Mutational notes on a nanobody directed at ferrous iron transport protein A

A single histidine stands out in the site studied here, on a helical face otherwise lined largely with nonpolar side chains. It belongs to the target, ferrous iron transport protein A from Eubacteriales; the sequence shown may be one domain of that protein. The binder is a nanobody of 118 residues. Every structure and every outcome below is computed, and none has been measured.

Target sequence: MFPLTFGEAGDNLMIQQVGGSEEVKKHLGDLGFVPGASLRVISSHNGDMIIDLKGTKLAITREMASKVRTDKLNSKF

Starting binder sequence: QVQLVETGGGLVQPGGSLKLSCAASGSTSGLHLMGWYRQAPGKQRELVATMLFGIAILSEDSVKGRFTISRDNAKNTVYLQMNSLKPEDTAVYYCNAAPGLHSEEQYWGQGTQVTVSS

Predicted starting complex, target first:
Amino acid sequence: MFPLTFGEAGDNLMIQQVGGSEEVKKHLGDLGFVPGASLRVISSHNGDMIIDLKGTKLAITREMASKVRTDKLNSKF
Amino acid sequence: QVQLVETGGGLVQPGGSLKLSCAASGSTSGLHLMGWYRQAPGKQRELVATMLFGIAILSEDSVKGRFTISRDNAKNTVYLQMNSLKPEDTAVYYCNAAPGLHSEEQYWGQGTQVTVSS
């Protein structure tokens, strides 16, 4: 489990944990930004990132990305 | 309660740049969503970019690197940097703020005209 800021273009990641209050998590959940969701890193620049979350393109600041914990998706069944 | 004031619009040549600002005042402490929409003559109002905490939701054009949204939470201000402007970007640009994505409570600015013409 590692910060999203370590993601590189082309990575497929699963969100494991989202930092913040319950209010923050509820609002991000409306975007689908929740534990268990998968994403693809499109690009990164100085820790700021563009990701594809189920077809929606999102730009994430370095500060917010550092609060998101992820793992690489395995190709296993 | 909440007032949104846009600045930075104007007339610019194709290929030029503008930076829009929207300052929120009043009871702003619950407004987690702030962003920009635009409406060209004869067209429906459309999303340009909006920001929820540190996450921006982008239109297709914003993803292609011409427009960048940013927010200064200390000033309750959201910015839209617009580069490589084209005549089709001509529209009234509106600031929008809300508590969240599905909120019935929403606030709109008066709009600022952006005109891209040689």
């Amino acid at each position: 489990m590692f910060p999203l800021t370590f993601g590189e273009a082309g990575d497929n990641l699963m969100i494991q944990q989202v930092g913040g209050s319950e209010e923050v998590k509820k609002h991000l959940g409306d975007l689908g930004f929740v534990p268990g969701a998968s994403l693809r890193v499109i690009s990164s620049h100085n820790g700021d990132m563009i990701i594809d979350l189920k077809g929606t393109k999102l730009a994430i600041t370095r500060e917010m990305a550092s609060k998101v914990r992820t793992d690489k998706l395995n190709s296993k069944f | 309660q909440v007032q949104l004031v846009e600045t930075g619009g104007g007339l610019v040549q194709p290929g030029g740049s503008l930076k829009l600002s929207c300052a929120a005042s009043g009871s702003t402490s619950g407004l987690h969503l702030m962003g920009w929409y635009r409406q060209a003559p004869g067209k429906q109002r459309e999303l340009v970019a909006t920001m929820l905490f540190g996450i921006a939701i982008l239109s297709e054009d914003s993803v292609k690197g011409r427009f960048t949204i940013s927010r200064d939470n200390a000033k309750n201000t959201v910015y839209l940097q617009m580069n490589s402007l084209k005549p089709e970007d001509t529209a009234v640009y509106y600031c929008n703020a809300a508590p969240g994505l599905h909120s019935e409570e929403q606030y709109w600015g008066q709009g600022t005209q952006v005109t891209v013409s040689s």

Numbering runs sequentially along each chain and follows no antibody scheme. The histidine is target His27. Near it lie target Val24, Leu28, Asp30, Leu31 and Met64, and beside these runs a strand that includes target Lys57, Leu58, Ala59 and Ile60. In the starting model the binder reaches this surface mainly through CDR2. Binder Leu52 and Phe53 cover His27, Ile55 enters the nonpolar patch, and Ile57 and Leu58 follow the strand. Binder His32 in CDR1 hydrogen-bonds to target Glu23, while Leu101 and His102 in CDR3 lie against target Asp30. Each mutant below is compared with the running best, which at first is the starting design.

1. The mutant F53S/G54D changes two neighboring CDR2 residues. Phe53 packs against target Val24 and His27, and Gly54 makes a backbone-to-backbone hydrogen bond with target Thr61. The mutant is predicted to bind far worse, and the starting design remains the running best. The model gives no reliable placement for either new residue. Loss of the aromatic ring may contribute, but the two mutations are not separated.

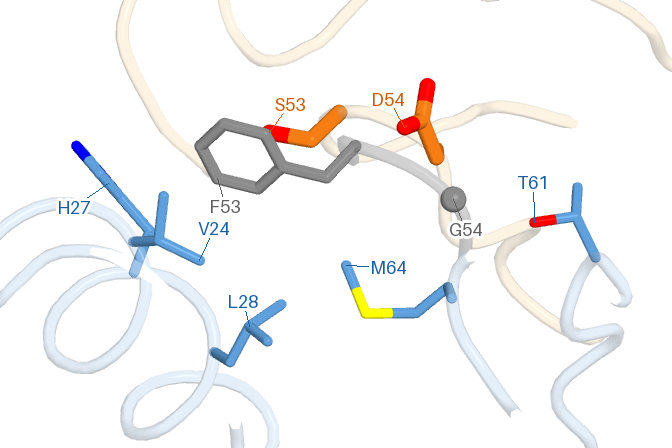
F53S/G54D laid onto the earlier design's pose, with target Val24, His27, Leu28, Thr61 and Met64; old side chains are gray, new ones orange and target residues blue. In every panel, a dashed line is a polar contact in that particular model; a bond that most other predictions lack is treated as absent in the text.

2. G100L places a leucine in CDR3 where a glycine makes only marginal contact with target His27. The calculation strongly disfavors this mutant, so the running best is unchanged. No dependable pose emerges from which to read new contacts. A likely reason is size: the loop may have no room for a bulky side chain here.

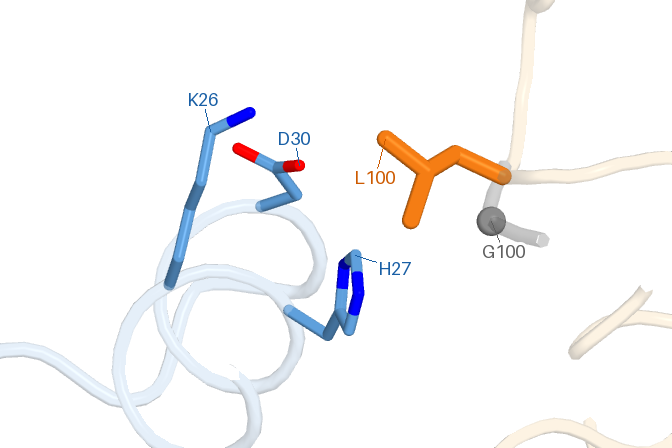
G100L in close-up, with target Lys26, His27 and Asp30.

3. F53D replaces the same phenylalanine as in the first mutant, this time alone, so the ring against target Val24 and His27 gives way to a short acidic side chain. This mutant, too, is predicted to bind far worse and is not carried forward. Its modelled interface is too uncertain to assign contacts. Aspartate is charged and has no ring, which probably makes it a poor substitute on this largely nonpolar surface.

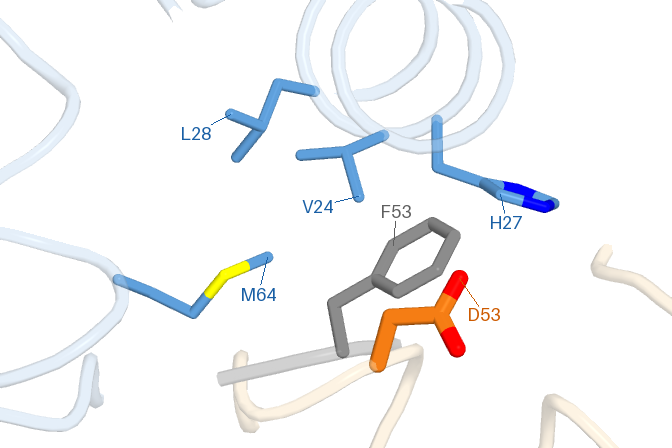
F53D in close-up, with target Val24, His27, Leu28 and Met64.

4. F53L/I55R trims the phenylalanine to leucine and puts arginine in place of Ile55, which packs among target Leu28, Leu31, Phe33, Leu58, Ile60 and Met64. Far weaker binding is predicted, and the starting design stays in place. Neither new side chain can be positioned with confidence. A positive charge amid so many nonpolar residues is a plausible cause, though the leucine at 53 may share in it.

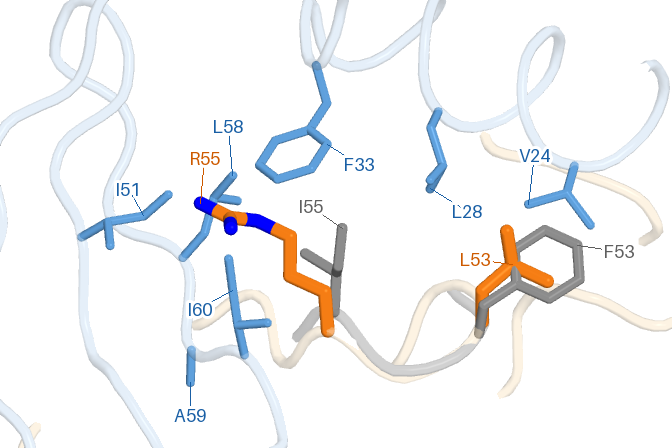
F53L/I55R laid onto the earlier design's pose, with target Val24, Leu28, Phe33, Ile51, Leu58, Ala59 and Ile60.

5. G54N/P99Q joins a CDR2 mutation to a CDR3 mutation. Gly54 offers its backbone to that of target Thr61, while Pro99 only grazes target His27. The calculation disfavors the pair by a wide margin, and the running best does not change. The complex is not modelled reliably, and the earlier contacts do not explain so large a loss. Nor can it be assigned to one residue.

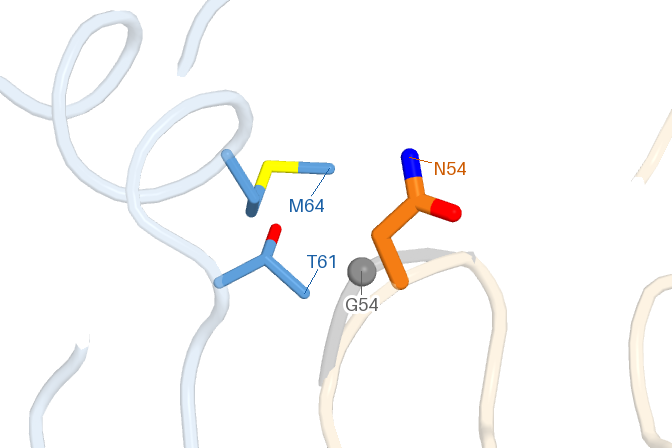
The G54N mutation laid onto the earlier design's pose, with target Thr61 and Met64.

6. I55W tests a large aromatic side chain at the position that packs against target Leu28, Leu31, Phe33, Leu58, Ile60 and Met64. The mutant is predicted to bind far worse and is set aside. No trustworthy arrangement of the tryptophan is obtained. Since it is nonpolar like the residue it replaces, its greater bulk is the likelier problem.

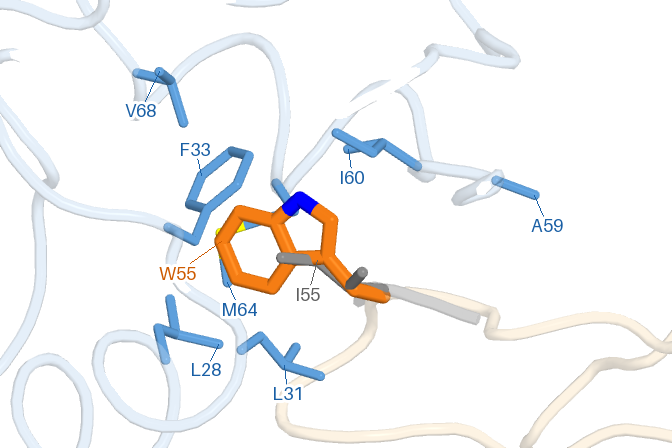
I55W laid onto the earlier design's pose, with target Leu28, Leu31, Phe33, Ala59, Ile60, Met64 and Val68.

7. G54Q gives Gly54, whose listed contact is the backbone hydrogen bond with target Thr61, a long polar side chain. It is favored by the calculation and becomes the new running best. The Thr61 hydrogen bond is no longer seen, and Gln54 now packs against target Met64. The likely gain is side-chain contact that glycine cannot provide.

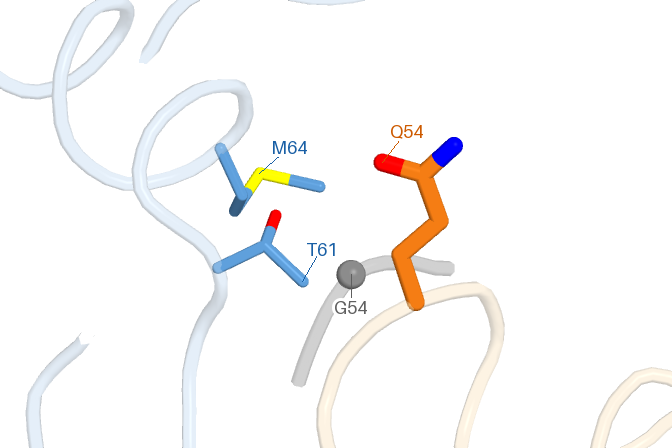
G54Q in close-up, with target Thr61 and Met64.

8. L58S alters the far end of CDR2. Binder Leu58 packs against target Lys57 and pairs with it through a backbone-to-backbone hydrogen bond. The mutant is predicted to bind far worse, leaving the G54Q design as the running best. The new serine has no confidently modelled position. It is small and polar, so lost nonpolar contact is a reasonable explanation.

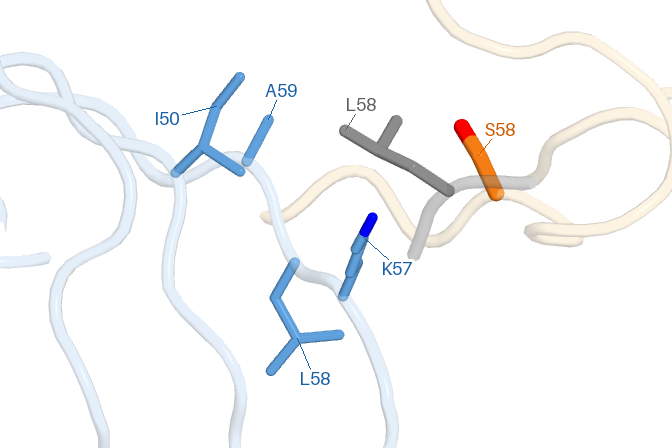
L58S in close-up, with target Ile50, Lys57, Leu58 and Ala59.

9. G100I returns to the CDR3 glycine that scarcely meets target His27, now with a branched nonpolar side chain. Again the calculation disfavors the mutant strongly, and it is not kept. Its contacts cannot be read from the uncertain model. As with leucine at this position, added bulk is the simplest inference.

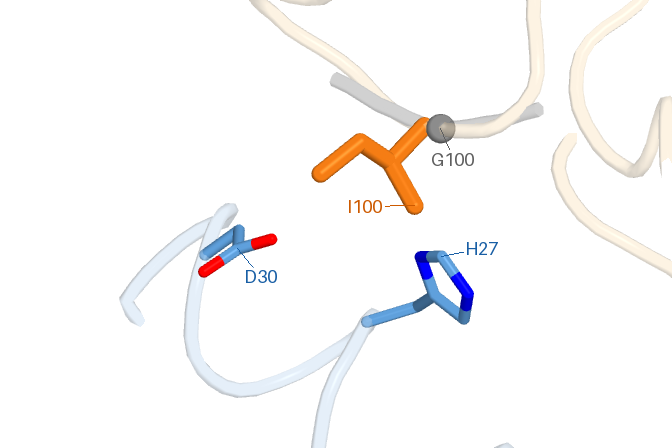
G100I laid onto the earlier design's pose, with target His27 and Asp30.

10. L58D/P99L puts an acid at the binder position that packs on and pairs with target Lys57, and a leucine where Pro99 lightly touches target His27. Far worse binding is predicted, so the running best stands. The model does not settle on a credible interface. An acid beside a lysine might look attractive, but it removes nonpolar surface; the leucine at 99 could also be responsible.

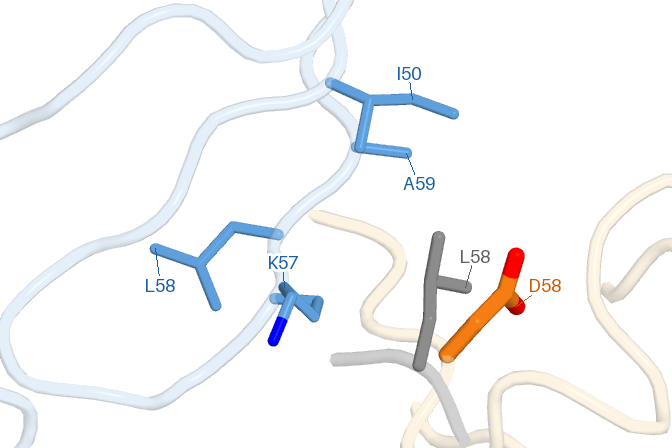
The L58D mutation laid onto the earlier design's pose, with target Ile50, Lys57, Leu58 and Ala59.

11. I55L/L101R pairs a conservative CDR2 mutation with a charged one in CDR3. Ile55 now packs on target Leu28, Leu58, Ile60 and Met64, while Leu101 lies against target Asp30 and Leu31. The mutant is strongly disfavored by the calculation and is dropped. Neither replacement is placed reliably. Arginine could in principle attract Asp30, so the contacts alone do not explain the result, and the two effects remain entangled.

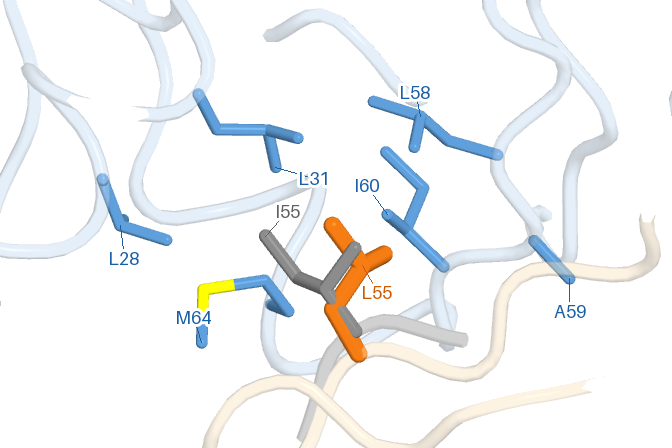
The I55L mutation laid onto the earlier design's pose, with target Leu28, Leu31, Leu58, Ala59, Ile60 and Met64.

12. L52F exchanges a leucine that packs against target His27 and Leu31 for a phenylalanine. The mutant is predicted to bind better and becomes the running best. Phe52 keeps both contacts and adds target Asp30, while binder Leu58 gains target Ile50. In return, binder His32 loses its contacts with target Glu23 and His27, and Phe53 loses Val24. The larger aromatic surface probably outweighs these losses.

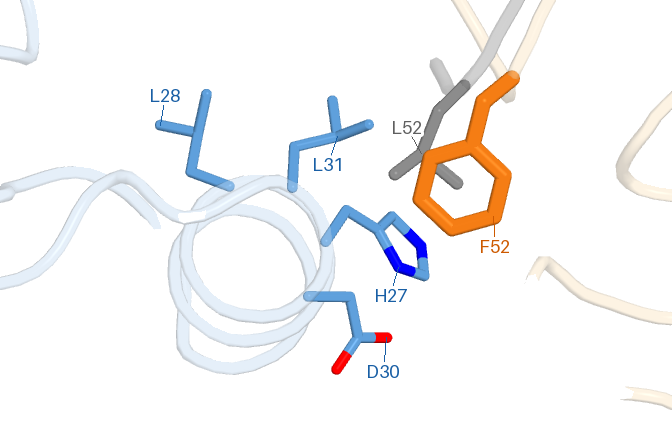
L52F in close-up, with target His27, Leu28, Asp30 and Leu31.

13. F52V takes the new phenylalanine, which packs against target His27, Asp30 and Leu31, down to a small branched side chain. The prediction is far worse binding, and Phe52 is retained. The valine cannot be given a dependable position. It is nonpolar but lacks the ring and much of the reach, which probably leaves this surface poorly covered.

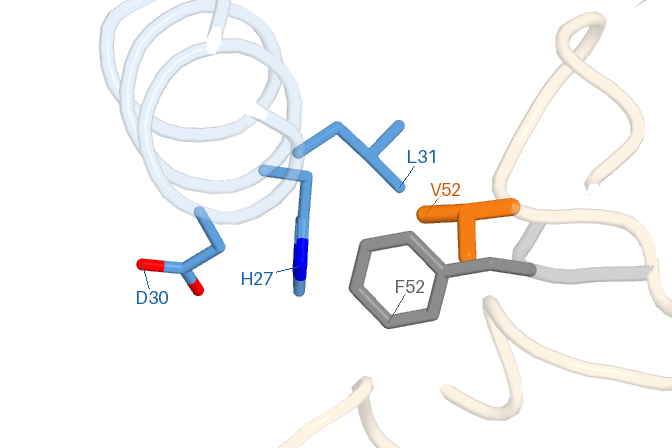
F52V in close-up, with target His27, Asp30 and Leu31.

14. I57A shortens the CDR2 isoleucine that packs against target Leu31 and Leu58. The calculation disfavors this mutant by a large margin, and the running best holds. No firm contacts can be assigned to the alanine. Because only nonpolar bulk is removed, reduced packing is the natural inference.

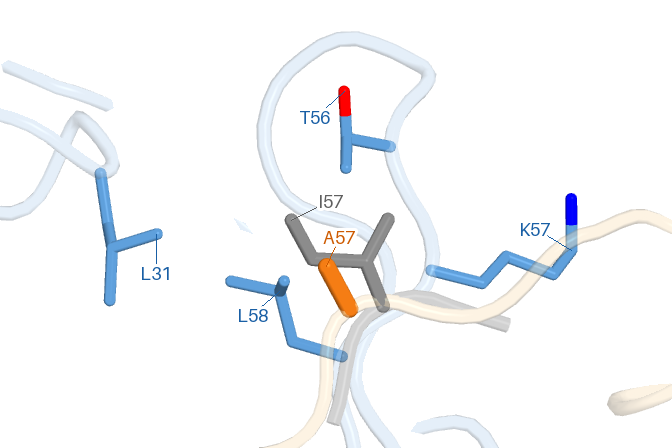
I57A in close-up, with target Leu31, Thr56, Lys57 and Leu58.

15. A56N/I57S changes adjacent residues. Binder Ala56 makes a backbone-to-backbone hydrogen bond with target Ala59, and Ile57 packs on target Leu31 and Leu58. This mutant is predicted to bind far worse and is not carried forward. Its interface is left unresolved by the model. Serine supplies little nonpolar surface at 57, but asparagine at 56 may also contribute.

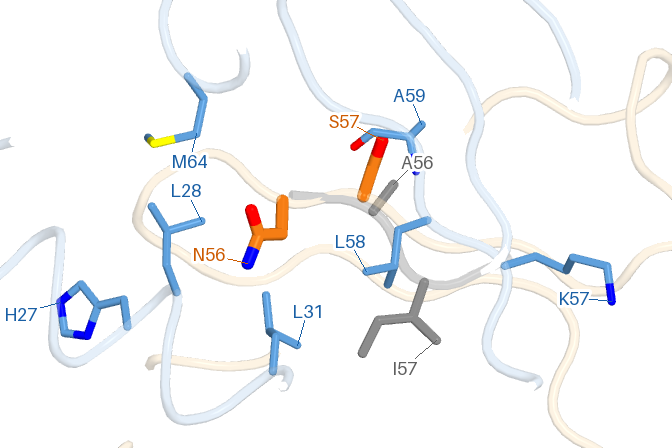
A56N/I57S laid onto the earlier design's pose, with target His27, Leu28, Leu31, Lys57, Leu58, Ala59 and Met64.

16. F53W/I55V enlarges one CDR2 side chain and trims another. Phe53 packs against target His27, and Ile55 against target Leu31, Leu58 and Met64. The calculation favors the mutant, which becomes the running best. Trp53 now meets target Val24, His27, Leu28 and Met64, while Val55 packs on Leu31, Leu58 and Ile60. The broader aromatic surface may help, but the pair was tested only together.

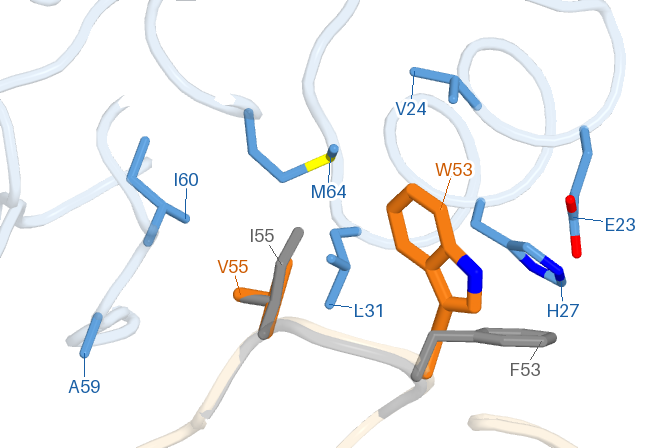
F53W/I55V in close-up, with target Glu23, Val24, His27, Leu31, Ala59, Ile60 and Met64.

This last mutant is the overall best. It carries L52F/F53W/G54Q/I55V and is predicted to bind far better than the starting design, with a confidently modelled interface.

Final binder sequence: QVQLVETGGGLVQPGGSLKLSCAASGSTSGLHLMGWYRQAPGKQRELVATMFWQVAILSEDSVKGRFTISRDNAKNTVYLQMNSLKPEDTAVYYCNAAPGLHSEEQYWGQGTQVTVSS

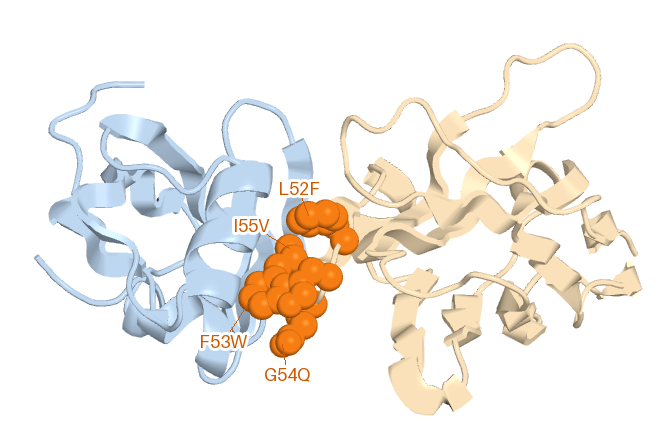
The whole final complex, with the target in pale blue, the binder in pale orange and the side chains that differ from the start as orange spheres.

What this target wants from a binder, as far as the predictions show, is a nonpolar CDR2 with aromatic residues over target His27. At 52, phenylalanine is favored over both leucine and valine. At 53, an aromatic side chain is kept throughout: aspartate alone fails in the calculation, and tryptophan appears in the best design, though only alongside I55V. Position 55 faces a nonpolar patch and seems to need a modest aliphatic side chain. Valine is accepted there and tryptophan is not, while the doubts about arginine and leucine remain because each came with a second mutation.

Farther along CDR2, the predictions favor keeping Ile57 against target Leu31 and Leu58, and binder Leu58 near target Ile50, Lys57 and Ala59. Alanine at 57 and serine at 58 are each strongly disfavored on their own. Position 54 is more particular: glutamine is favored, whereas aspartate and asparagine were seen only in unsuccessful pairs. In CDR3, Gly100 is best left small, and Leu101 is best kept against target Asp30 and Leu31, although its replacement was never tested alone. In the final model, binder Glu60 also forms a salt bridge with target Lys57, a contact worth preserving. The main things to avoid are polar or shortened side chains where CDR2 meets nonpolar surface, and added bulk at 55 or 100.